# Antibody replacements against a Staufen RNA-binding domain

The target was a double-stranded RNA-binding domain (DRBM) of Staufen, a maternal effect protein from Drosophila melanogaster. The site covered leucine-rich faces of two helices and neighbouring loops. The binder was an antibody Fv. All structures and binding effects here were computed rather than measured, and may not match reality.

Target: HMKEQLLYLSKLLDFEVNFSDYPKGNHNEFLTIVTLSTHPPQICHGVGKSSEESQNDAASNALKILSK

Starting antibody: VH: QVQLQQSGPRLVRPSQTLSLTCAISGDSISSLIVSDSWIRQSPSRGLEWLGRTSAPKGWTNYYAVSVKSRITVNPDTSRNQFTLQLNSVTPEDTALYYCARTTYDYLEGEKYFYWGQGTLVTVSS VL: QSALTQPASVSGSPGQSITISCTGTSSDIGYNDFVSWYQQHPDKAPKVLLYDVSKRASGVSSRFSGSKSGNTASLTISGLQAEDQADYHCSSLTSSGIWVFGGGTKLTVL

Computed backbone of the complex, before any changes:
């Protein structure tokens, strides 16, 4: 899963990952903000029907930034 | 097929700067996260990791303590090559130098490892 | 001196299994699971056999396996073959974010 992949790389490449989950007011709607302590710092978000889904979506977007 | 081709001088005088280049060729996949390293090998010290540059923009560089004050590893902006610069060399820097690339394909969860052919560098007056 | 300790040499007969140890500290082998093993034949670059303690690199035979307990990682080669005669190295990512190597082990197949 993308969150596990991002956390693996954060340990291998020595950067910090911070997930912040926000419910969007409705049942089954979640927003996650992820920040990376890279130079410069990176921020992206994800959405989903659960905090697990929104975290994995945010991690997928973070991995895309790191691969460019 | 990915290949790493090394180039640079085989003889360097003491106090000069050792500069090596590792050129990378072959297919590339857009989902790759890369880590590019230099490693050297000598009879007295065996294999010795020197340093790396990580991610396409070099935003996570790390260097071994033994060479930290003298070393720079630089990515090429095109990502077709990366370089080693080791300042103020002494005969103790005589070694076989390798470049290496590790790739991580996060979509497939796979790691791949590539090494250059090695360059024997002698530091002598 | 190497940061990680390996035996200088090991030997075995064709068909046997052998184990090579790699001992470090709580700041490297004991700190995380970023441990790799390399095979090196004479006049050749090292080849990655295992990474992350026990994961085989692409194309590496299942005769090669790895494990870790405390501050010691182990490479096991089963069903020894003549072509396994080579130098074997271990490496570990330290808590400082740098890689360190063992001193290497010469495997002789008798």
């Amino acid at each position: 899963h993308m969150k596990e992949q991002l956390l693996y790389l954060s340990k291998l490449l020595d950067f910090e990952v911070n997930f912040s989950d926000y419910p969007k007011g409705n049942h089954n709607e979640f927003l996650t903000i992820v920040t990376l302590s890279t130079h410069p710092p990176q921020i992206c978000h994800g959405v989903g029907k659960s905090s697990e889904e929104s975290q994995n979506d945010a991690a997928s977007n973070a991995l895309k930034i790191l691969s460019k | 097929q990915v290949q790493l081709q090394q180039s640079g001088p085989r003889l360097v005088r003491p106090s000069q700067t050792l500069s090596l280049t590792c050129a990378i060729s072959g297919d590339s996949i857009s989902s790759l996260i890369v880590s590019d390293s230099w490693i050297r090998q000598s009879p007295s010290r065996g294999l010795e990791w020197l340093g790396r540059t990580s991610a396409p923009k070099g935003w996570t560089n790390y260097y071994a303590v033994s060479v930290k004050s003298r070393i720079t590893v630089n990515p090429d902006t095109s990502r077709n090559q990366f370089t080693l610069q080791l300042n103020s060399v002494t005969p103790e820097d005589t070694a076989l130098y390798y470049c290496a690339r590790t790739t991580y394909d996060y979509l497939e969860g796979e790691k791949y490892f590539y090494w250059g052919q090695g360059t024997l560098v002698t530091v002598s007056s | 001196q190497s940061a990680l300790t390996q035996p200088a040499s090991v030997s075995g007969s064709p068909g046997q299994s052998i184990t090579i140890s790699c001992t470090g500290t709580s700041s490297d082998i004991g700190y995380n699971d970023f441990v790799s093993w390399y095979q090196q034949h004479p006049d050749k670059a090292p080849k990655v056999l295992l990474y992350d303690v026990s994961k085989r690199a692409s194309g590496v035979s299942s005769r090669f396996s790895g494990s870790k307990s405390g501050n010691t990682a182990s490479l096991t080669i089963s069903g020894l073959q003549a072509e396994d005669q080579a130098d074997y190295h271990c490496s570990s990512l330290t808590s400082s974010g740098i890689w360190v190597f063992g001193g290497g082990t010469k495997l002789t197949v008798l």

Numbering runs sequentially along each chain. Antibody residues are marked heavy or light, and all others belong to the target. Each step modified the incumbent, the best design so far.

Step 1. Light L93K replaced a CDR-L3 leucine resting on Leu12. In this variant, predicted recognition of the target was intact, and the incumbent stayed. The lysine formed a salt bridge with Asp14 and hydrogen bonds to the backbone of Lys11 and Leu12. However, the antibody shifted and heavy Tyr62 lost its bond to Asp14, so gains and losses may have cancelled.

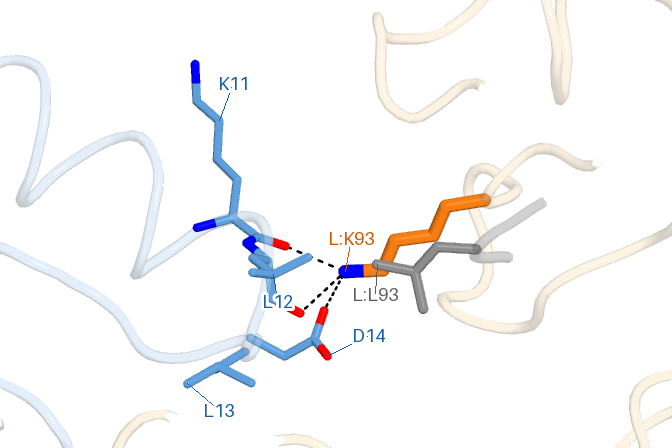
Light L93K is shown near Lys11, Leu12 and Asp14, with the old side chain gray, the new one orange and target residues blue. Only one of the repeated predictions is pictured each time, with dashes for its possible hydrogen bonds; the text follows the consensus of the predictions, so the two can differ.

Step 2. Heavy Y106F and K111L changed two CDR-H3 residues: a tyrosine lying against Met2 and Leu63, and a lysine hydrogen-bonded to Tyr8. The predicted consequence was probably weaker binding, and neither was kept. In a shifted pose, the phenylalanine retained Leu63 and bonded to Gln5 through its backbone, but left Met2. The leucine only grazed Tyr8. Either loss could have mattered.

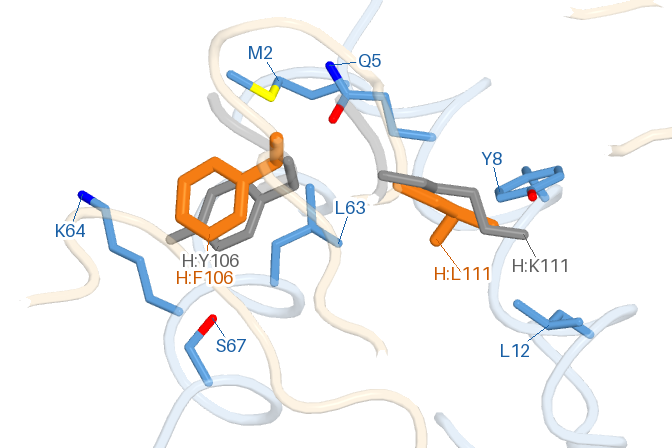
Heavy Y106F and K111L appear with Met2, Gln5, Tyr8 and Leu63.

Step 3. Heavy Y106I replaced the same tyrosine, while light D52Y replaced a CDR-L2 aspartate hydrogen-bonded to Tyr8. Together they were expected to lower affinity greatly, and were dropped. The antibody could not be placed reliably, leaving no contacts to explain why.

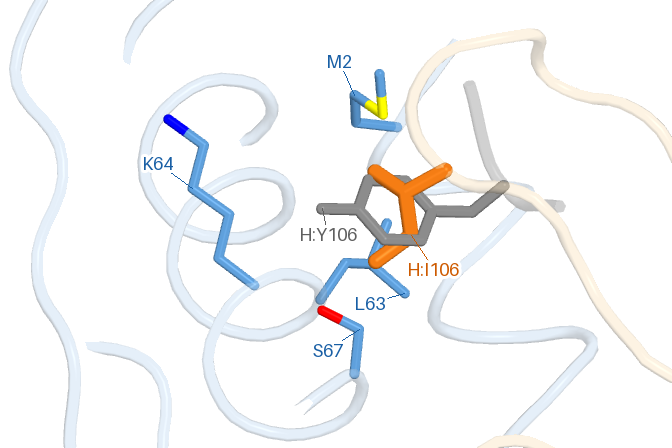
Heavy Y106I appears with Met2, Leu63, Lys64 and Ser67.

Step 4. Heavy K111Y exchanged the lysine on Tyr8 for an aromatic ring. The variant's predicted affinity decreased sharply, and the lysine stayed. No dependable pose emerged, though a rigid ring may simply not have fitted where a flexible chain had.

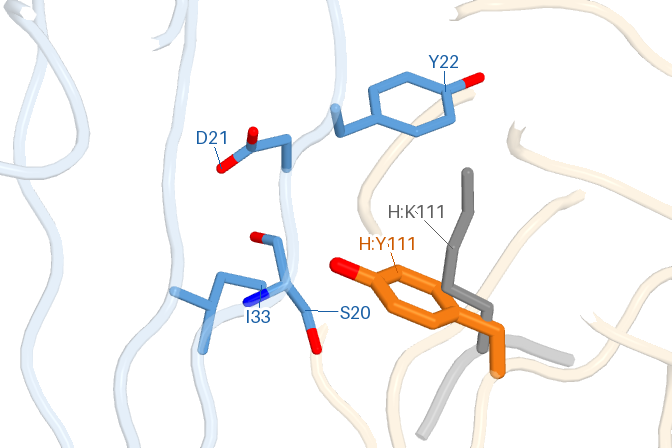
Heavy K111Y appears with Ser20, Asp21 and Tyr22, the old binder laid onto the new pose.

Step 5. Heavy P56I replaced a CDR-H2 proline that scarcely reached Leu66 and Lys68. In this variant, predicted recognition was better, and it became the incumbent. As the pose shifted, the isoleucine settled among Leu13, Phe15, Thr38 and Leu66, and its backbone hydrogen-bonded to that of His39. Heavy Lys57 also reached Phe15 and the Asp14 backbone. Isoleucine offers a branched nonpolar side chain and the backbone NH that proline lacks, and both plausibly helped.

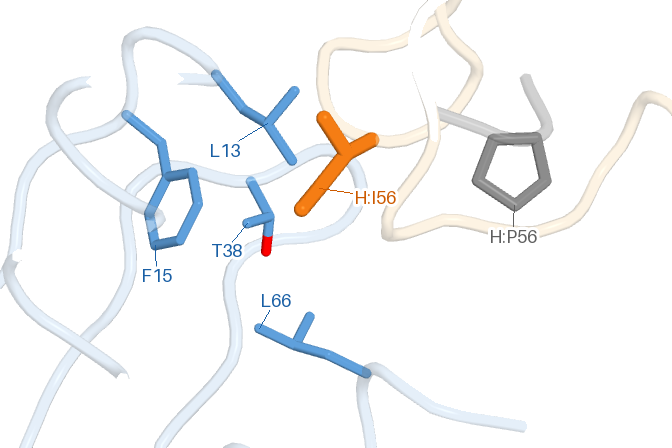
Heavy P56I appears with Leu13, Phe15, Thr38 and Leu66, the old binder laid onto the new pose.

Step 6. Heavy L32Y and V34A altered CDR-H1, where the leucine touched Leu66 and the valine skimmed Leu13. The modelled consequence was that binding held, leaving the incumbent in place. The tyrosine kept Leu66 and bonded to the His39 backbone, but heavy Ile33 lost Leu9 and Leu66, perhaps offsetting that gain.

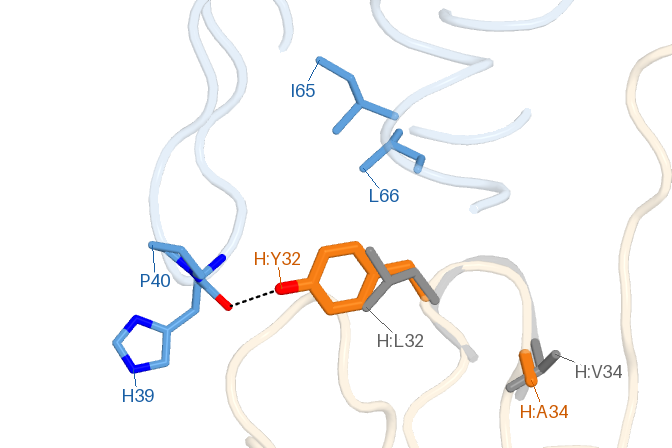
Heavy L32Y and V34A appear with His39, Pro40 and Leu66.

Step 7. Heavy L32Y and V34A returned alongside heavy I33F and K57R. The isoleucine had touched Leu9, Leu13 and Leu66, and the lysine Asp14 and Phe15. The set was expected to raise affinity, and all four were carried forward. The phenylalanine spanned Leu9, Leu63, Leu66 and Ser67, while the arginine kept the backbone bond to Asp14 and added a salt bridge. Since the first pair had been neutral, the broader ring, the charge pairing or both probably contributed.

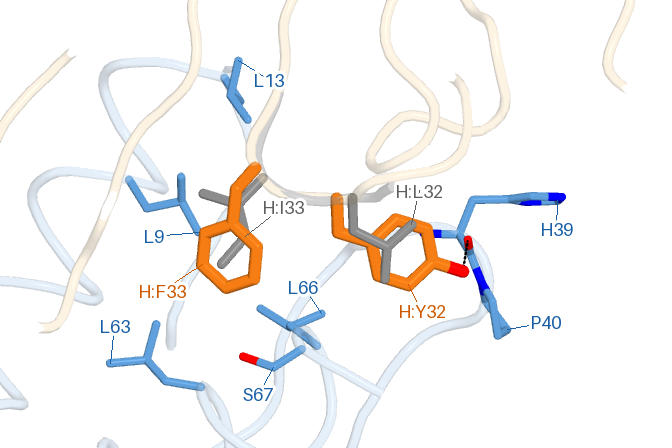
Heavy I33F and L32Y appear with Leu9, His39, Leu63, Leu66 and Ser67.

Step 8. Heavy Y104I replaced a CDR-H3 tyrosine that bonded to Gln5 and leaned on Tyr8 and Leu9. The variant's computed affinity decreased slightly, and the tyrosine stayed. Isoleucine gave up Gln5 and Tyr8 but touched Leu9 and Leu12, nonpolar contacts that may have softened the loss.

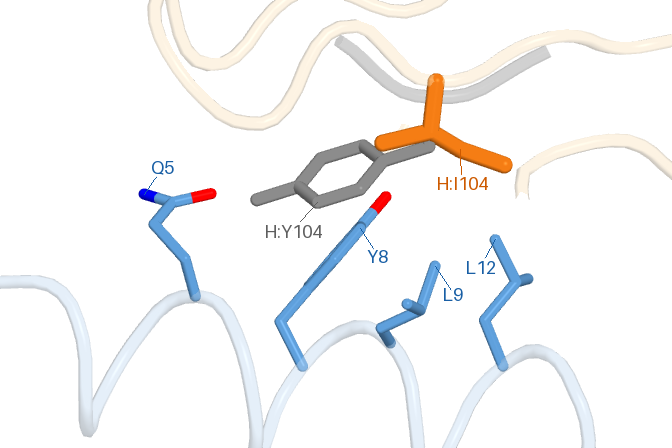
Heavy Y104I appears with Gln5, Tyr8, Leu9 and Leu12.

Step 9. Heavy Y32H, S35Y, R57K and Y106M changed residues that had respectively met His39 and Leu66, brushed Leu13, paired with Asp14, and covered Met2 and Leu63. In this variant, predicted recognition was poorer, and it was discarded. The new tyrosine reached Leu12 and Leu13, and the lysine preserved the salt bridge. The histidine bonded to the backbone of Leu66 instead of His39, the methionine lost Met2, and heavy Lys111 stopped packing against Tyr8. The CDR-H3 losses may have mattered, but no replacement was isolated.

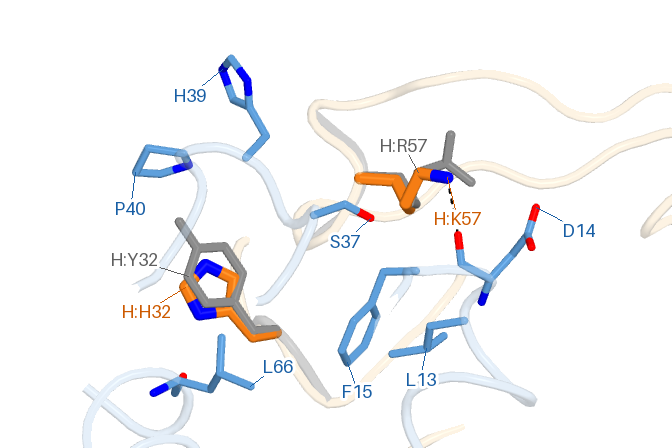
Heavy R57K and Y32H appear with Asp14, Phe15, His39 and Leu66.

Step 10. Light N32D and G97Q changed CDR-L1 and CDR-L3 residues with no lasting target contact. Binding was predicted to hold, and the incumbent remained. The glutamine lay against Asp14, while the aspartate hardly reached Lys11, apparently too little for a useful charge pair.

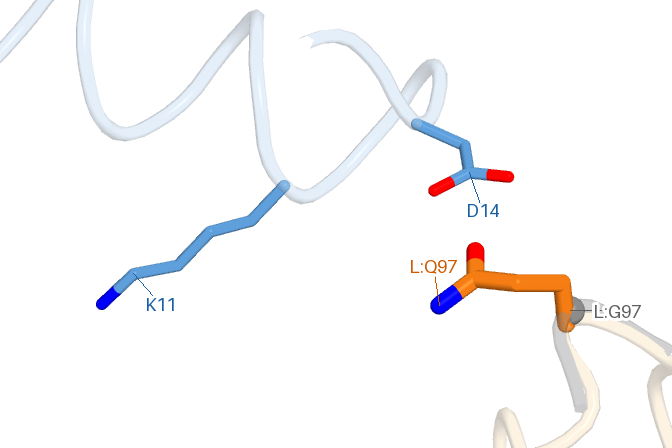
Light G97Q appears with Lys11 and Asp14.

Step 11. Heavy S35M replaced the CDR-H1 serine skimming Leu13, again with light G97Q. The pair was expected to leave affinity intact and was not adopted. The methionine covered Leu12 and Leu13 and the glutamine met Asp14, but heavy Arg57 lost its salt bridge, possibly an even trade.

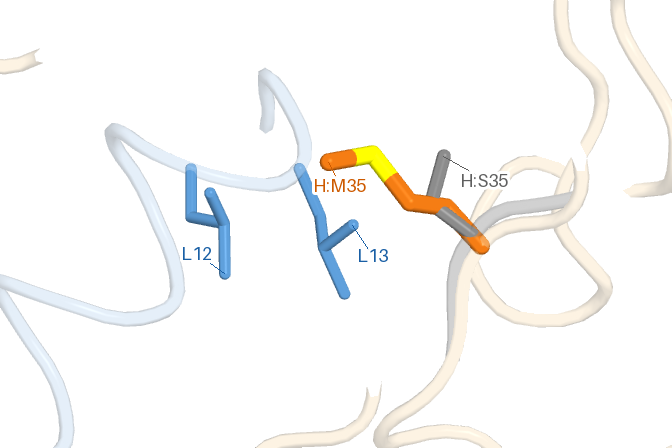
Heavy S35M appears with Leu12 and Leu13.

Step 12. Heavy A55Y and R57M replaced a CDR-H2 alanine just reaching His39 and the arginine on Asp14. The variant's predicted affinity decreased steeply, and it was dropped. The tyrosine found no stable partner, and the methionine lay against Thr38 and Leu66 instead of Asp14. Heavy Ile56 lost Thr38 and its His39 bond, suggesting that the whole loop had been unseated.

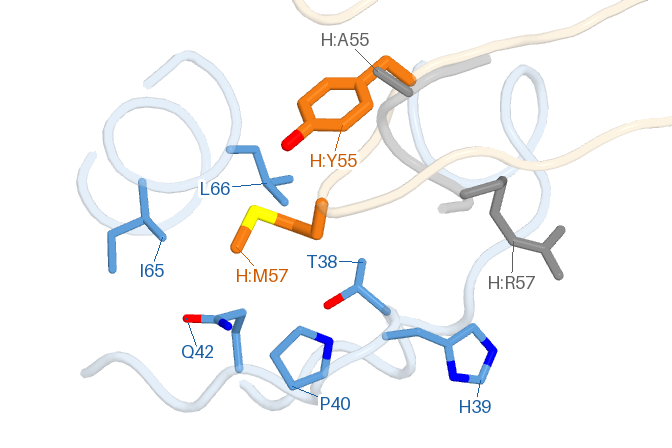
Heavy R57M and A55Y appear with Thr38, His39 and Leu66, the old binder laid onto the new pose.

Step 13. Heavy F33L, at the ring spanning Leu9, Leu63, Leu66 and Ser67, accompanied heavy R57M. In this variant, predicted recognition was far poorer, and the incumbent stood. The leucine kept only Leu9 and Ser67. The methionine touched Asp14 and Phe15 and made a backbone bond to His39, but could not reproduce arginine's polar bonds to Asp14. Thinner packing and the missing charge were both plausible causes.

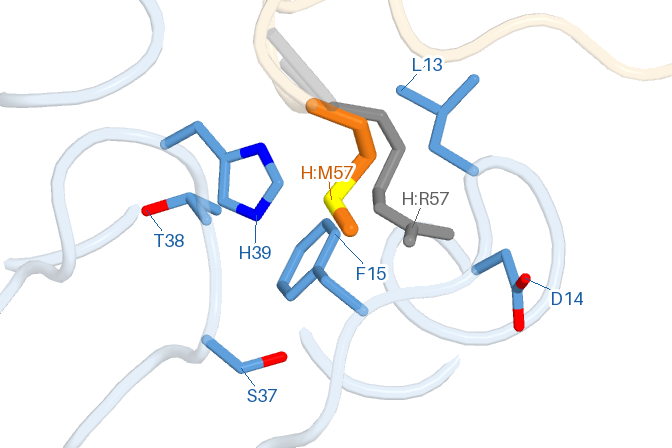
Heavy R57M appears with Asp14, Phe15 and His39.

Step 14. Heavy S35L changed only the serine beside Leu13. The computed consequence was that binding held, so serine stayed. Leucine covered Leu12 and Leu13, while heavy Lys111 lost Leu12. As with methionine, extra bulk here seemed to exchange one contact for another.

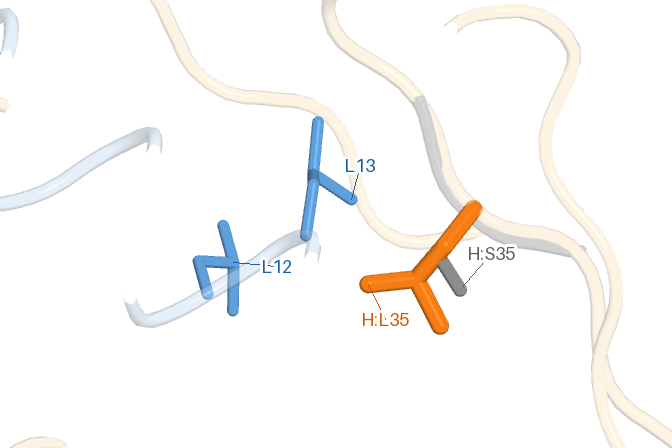
Heavy S35L appears with Leu12 and Leu13.

Step 15. Heavy G109D and light G97Q replaced two glycines, the first grazing Gln5 from CDR-H3 and the second lacking a steady partner. They were expected to raise affinity slightly, and both joined the incumbent. The aspartate rested on Gln5 and the glutamine on Asp14. Heavy Tyr104 and heavy Tyr106 also packed around Gln5, although the former lost its hydrogen bond. Light G97Q had appeared in two neutral variants, which hints at a role for the aspartate, but neither was tried alone.

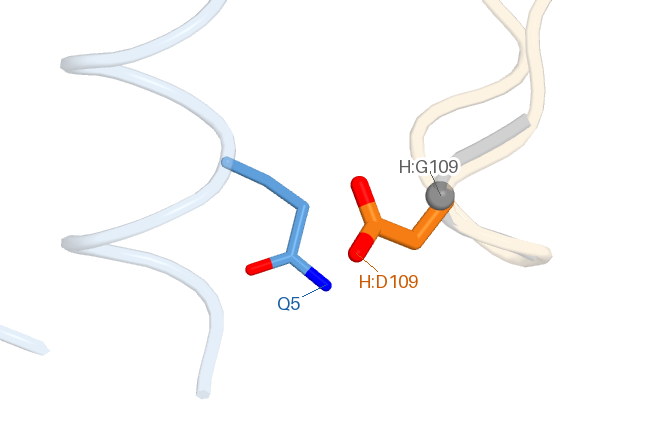
Heavy G109D appears with Gln5.

Step 16. Heavy R57L came with light F34D, Y51Q and Q97R. The outgoing arginine and glutamine had contacted Asp14, the CDR-L1 phenylalanine had covered Tyr8, Lys11 and Leu12, and the framework tyrosine had brushed Tyr8. The variant's predicted affinity decreased, and it was set aside. Light Arg97 gained a salt bridge to Asp14, but heavy Leu57 lacked the bond to that residue's backbone, and light Asp34 only skimmed Leu12. Exchanging a ring for a small charged group probably suited that largely nonpolar patch poorly, though its share was uncertain.

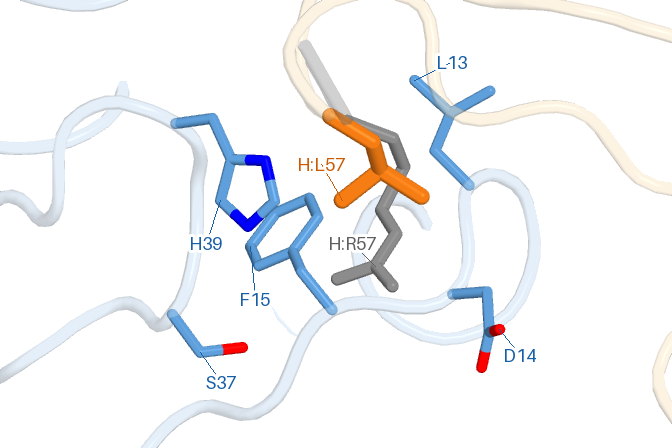
Heavy R57L appears with Asp14, Phe15 and His39.

Step 17. Heavy A34L, R57H, Y104N and Y106L replaced the alanine near Leu13, the arginine bonded to Asp14, and two tyrosines that together covered Met2, Gln5, Tyr8, Leu9 and Leu63. In this variant, predicted recognition was much poorer, and nothing was kept. Removing both rings may have been costly, but the pose was too uncertain to tell.

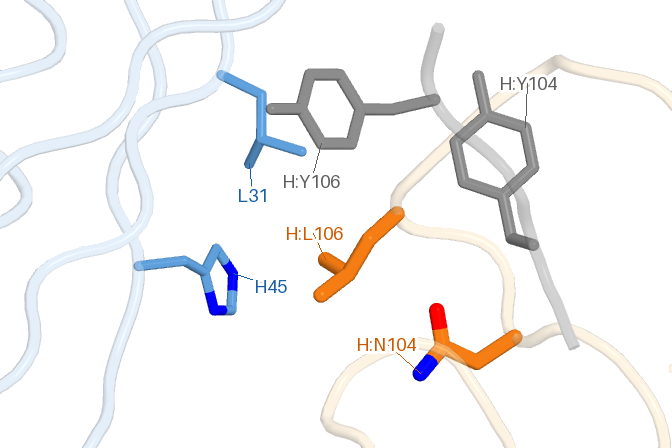
Heavy Y106L and Y104N appear with Leu31 and His45, the old binder laid onto the new pose.

Step 18. Heavy F33L, E110R and K111L came with light I98T. The phenylalanine had bridged both helices and the lysine had engaged Tyr8 and Leu12, while the other two had no persistent contacts. Binding was predicted to hold, and the incumbent stayed. Heavy Leu33 lost Leu63, heavy Leu111 lost the Tyr8 bond, and the arginine and threonine remained unengaged. New hydrogen bonds to Gln5 from heavy Tyr104 and the heavy Tyr106 backbone may have compensated. This tolerance pointed tentatively to heavy Y106F in step 2 and heavy R57M in step 13 as the costlier replacements.

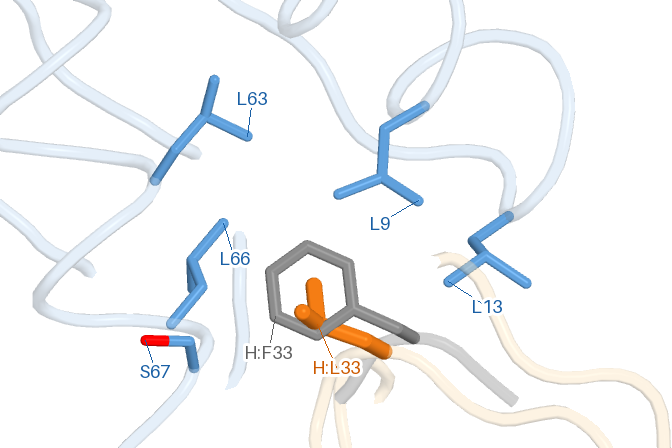
Heavy F33L appears with Leu9, Leu63, Leu66 and Ser67.

The best design came from step 15 and was predicted to bind far better than the start. It carried heavy L32Y, I33F, V34A, P56I, K57R and G109D, plus light G97Q.

Final antibody: VH: QVQLQQSGPRLVRPSQTLSLTCAISGDSISSYFASDSWIRQSPSRGLEWLGRTSAIRGWTNYYAVSVKSRITVNPDTSRNQFTLQLNSVTPEDTALYYCARTTYDYLEDEKYFYWGQGTLVTVSS VL: QSALTQPASVSGSPGQSITISCTGTSSDIGYNDFVSWYQQHPDKAPKVLLYDVSKRASGVSSRFSGSKSGNTASLTISGLQAEDQADYHCSSLTSSQIWVFGGGTKLTVL

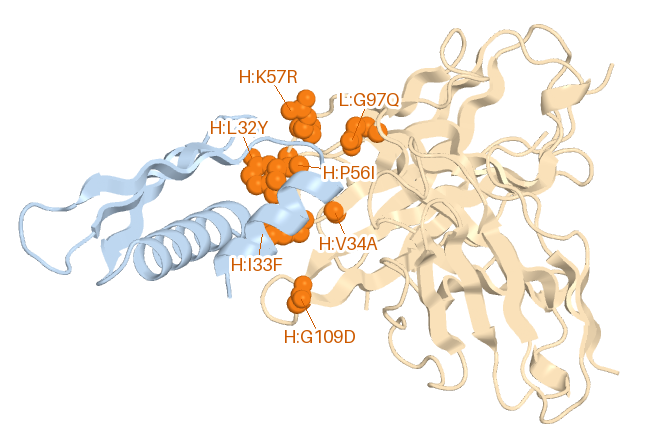
The final complex shows the target in pale blue and the binder in pale orange, with side chains differing from the start as orange spheres.

Against this target, the predictions favored nonpolar cover for the leucines, with polar partners alongside. Heavy Ile56, set among Leu13, Phe15, Thr38 and Leu66, had the clearest individual support. Heavy position 33 suited a hydrophobic side chain bridging the helices, either phenylalanine or, in one combination, leucine. Tyrosines at heavy 104 and 106 and phenylalanine at light 34 covered the first helix. Around them, the best design placed heavy Arg57, heavy Tyr62 and light Gln97 at Asp14, heavy Lys111 and light Asp52 at Tyr8, and heavy Asp109 at Gln5.

The predictions disfavored tyrosine at heavy 111. They also went against variants that lost the positive charge at heavy 57 or the tyrosine at heavy 106, although those replacements always had company. Added contacts at heavy 35 or light 93 brought no clear predicted gain, and each came with the loss of a contact elsewhere.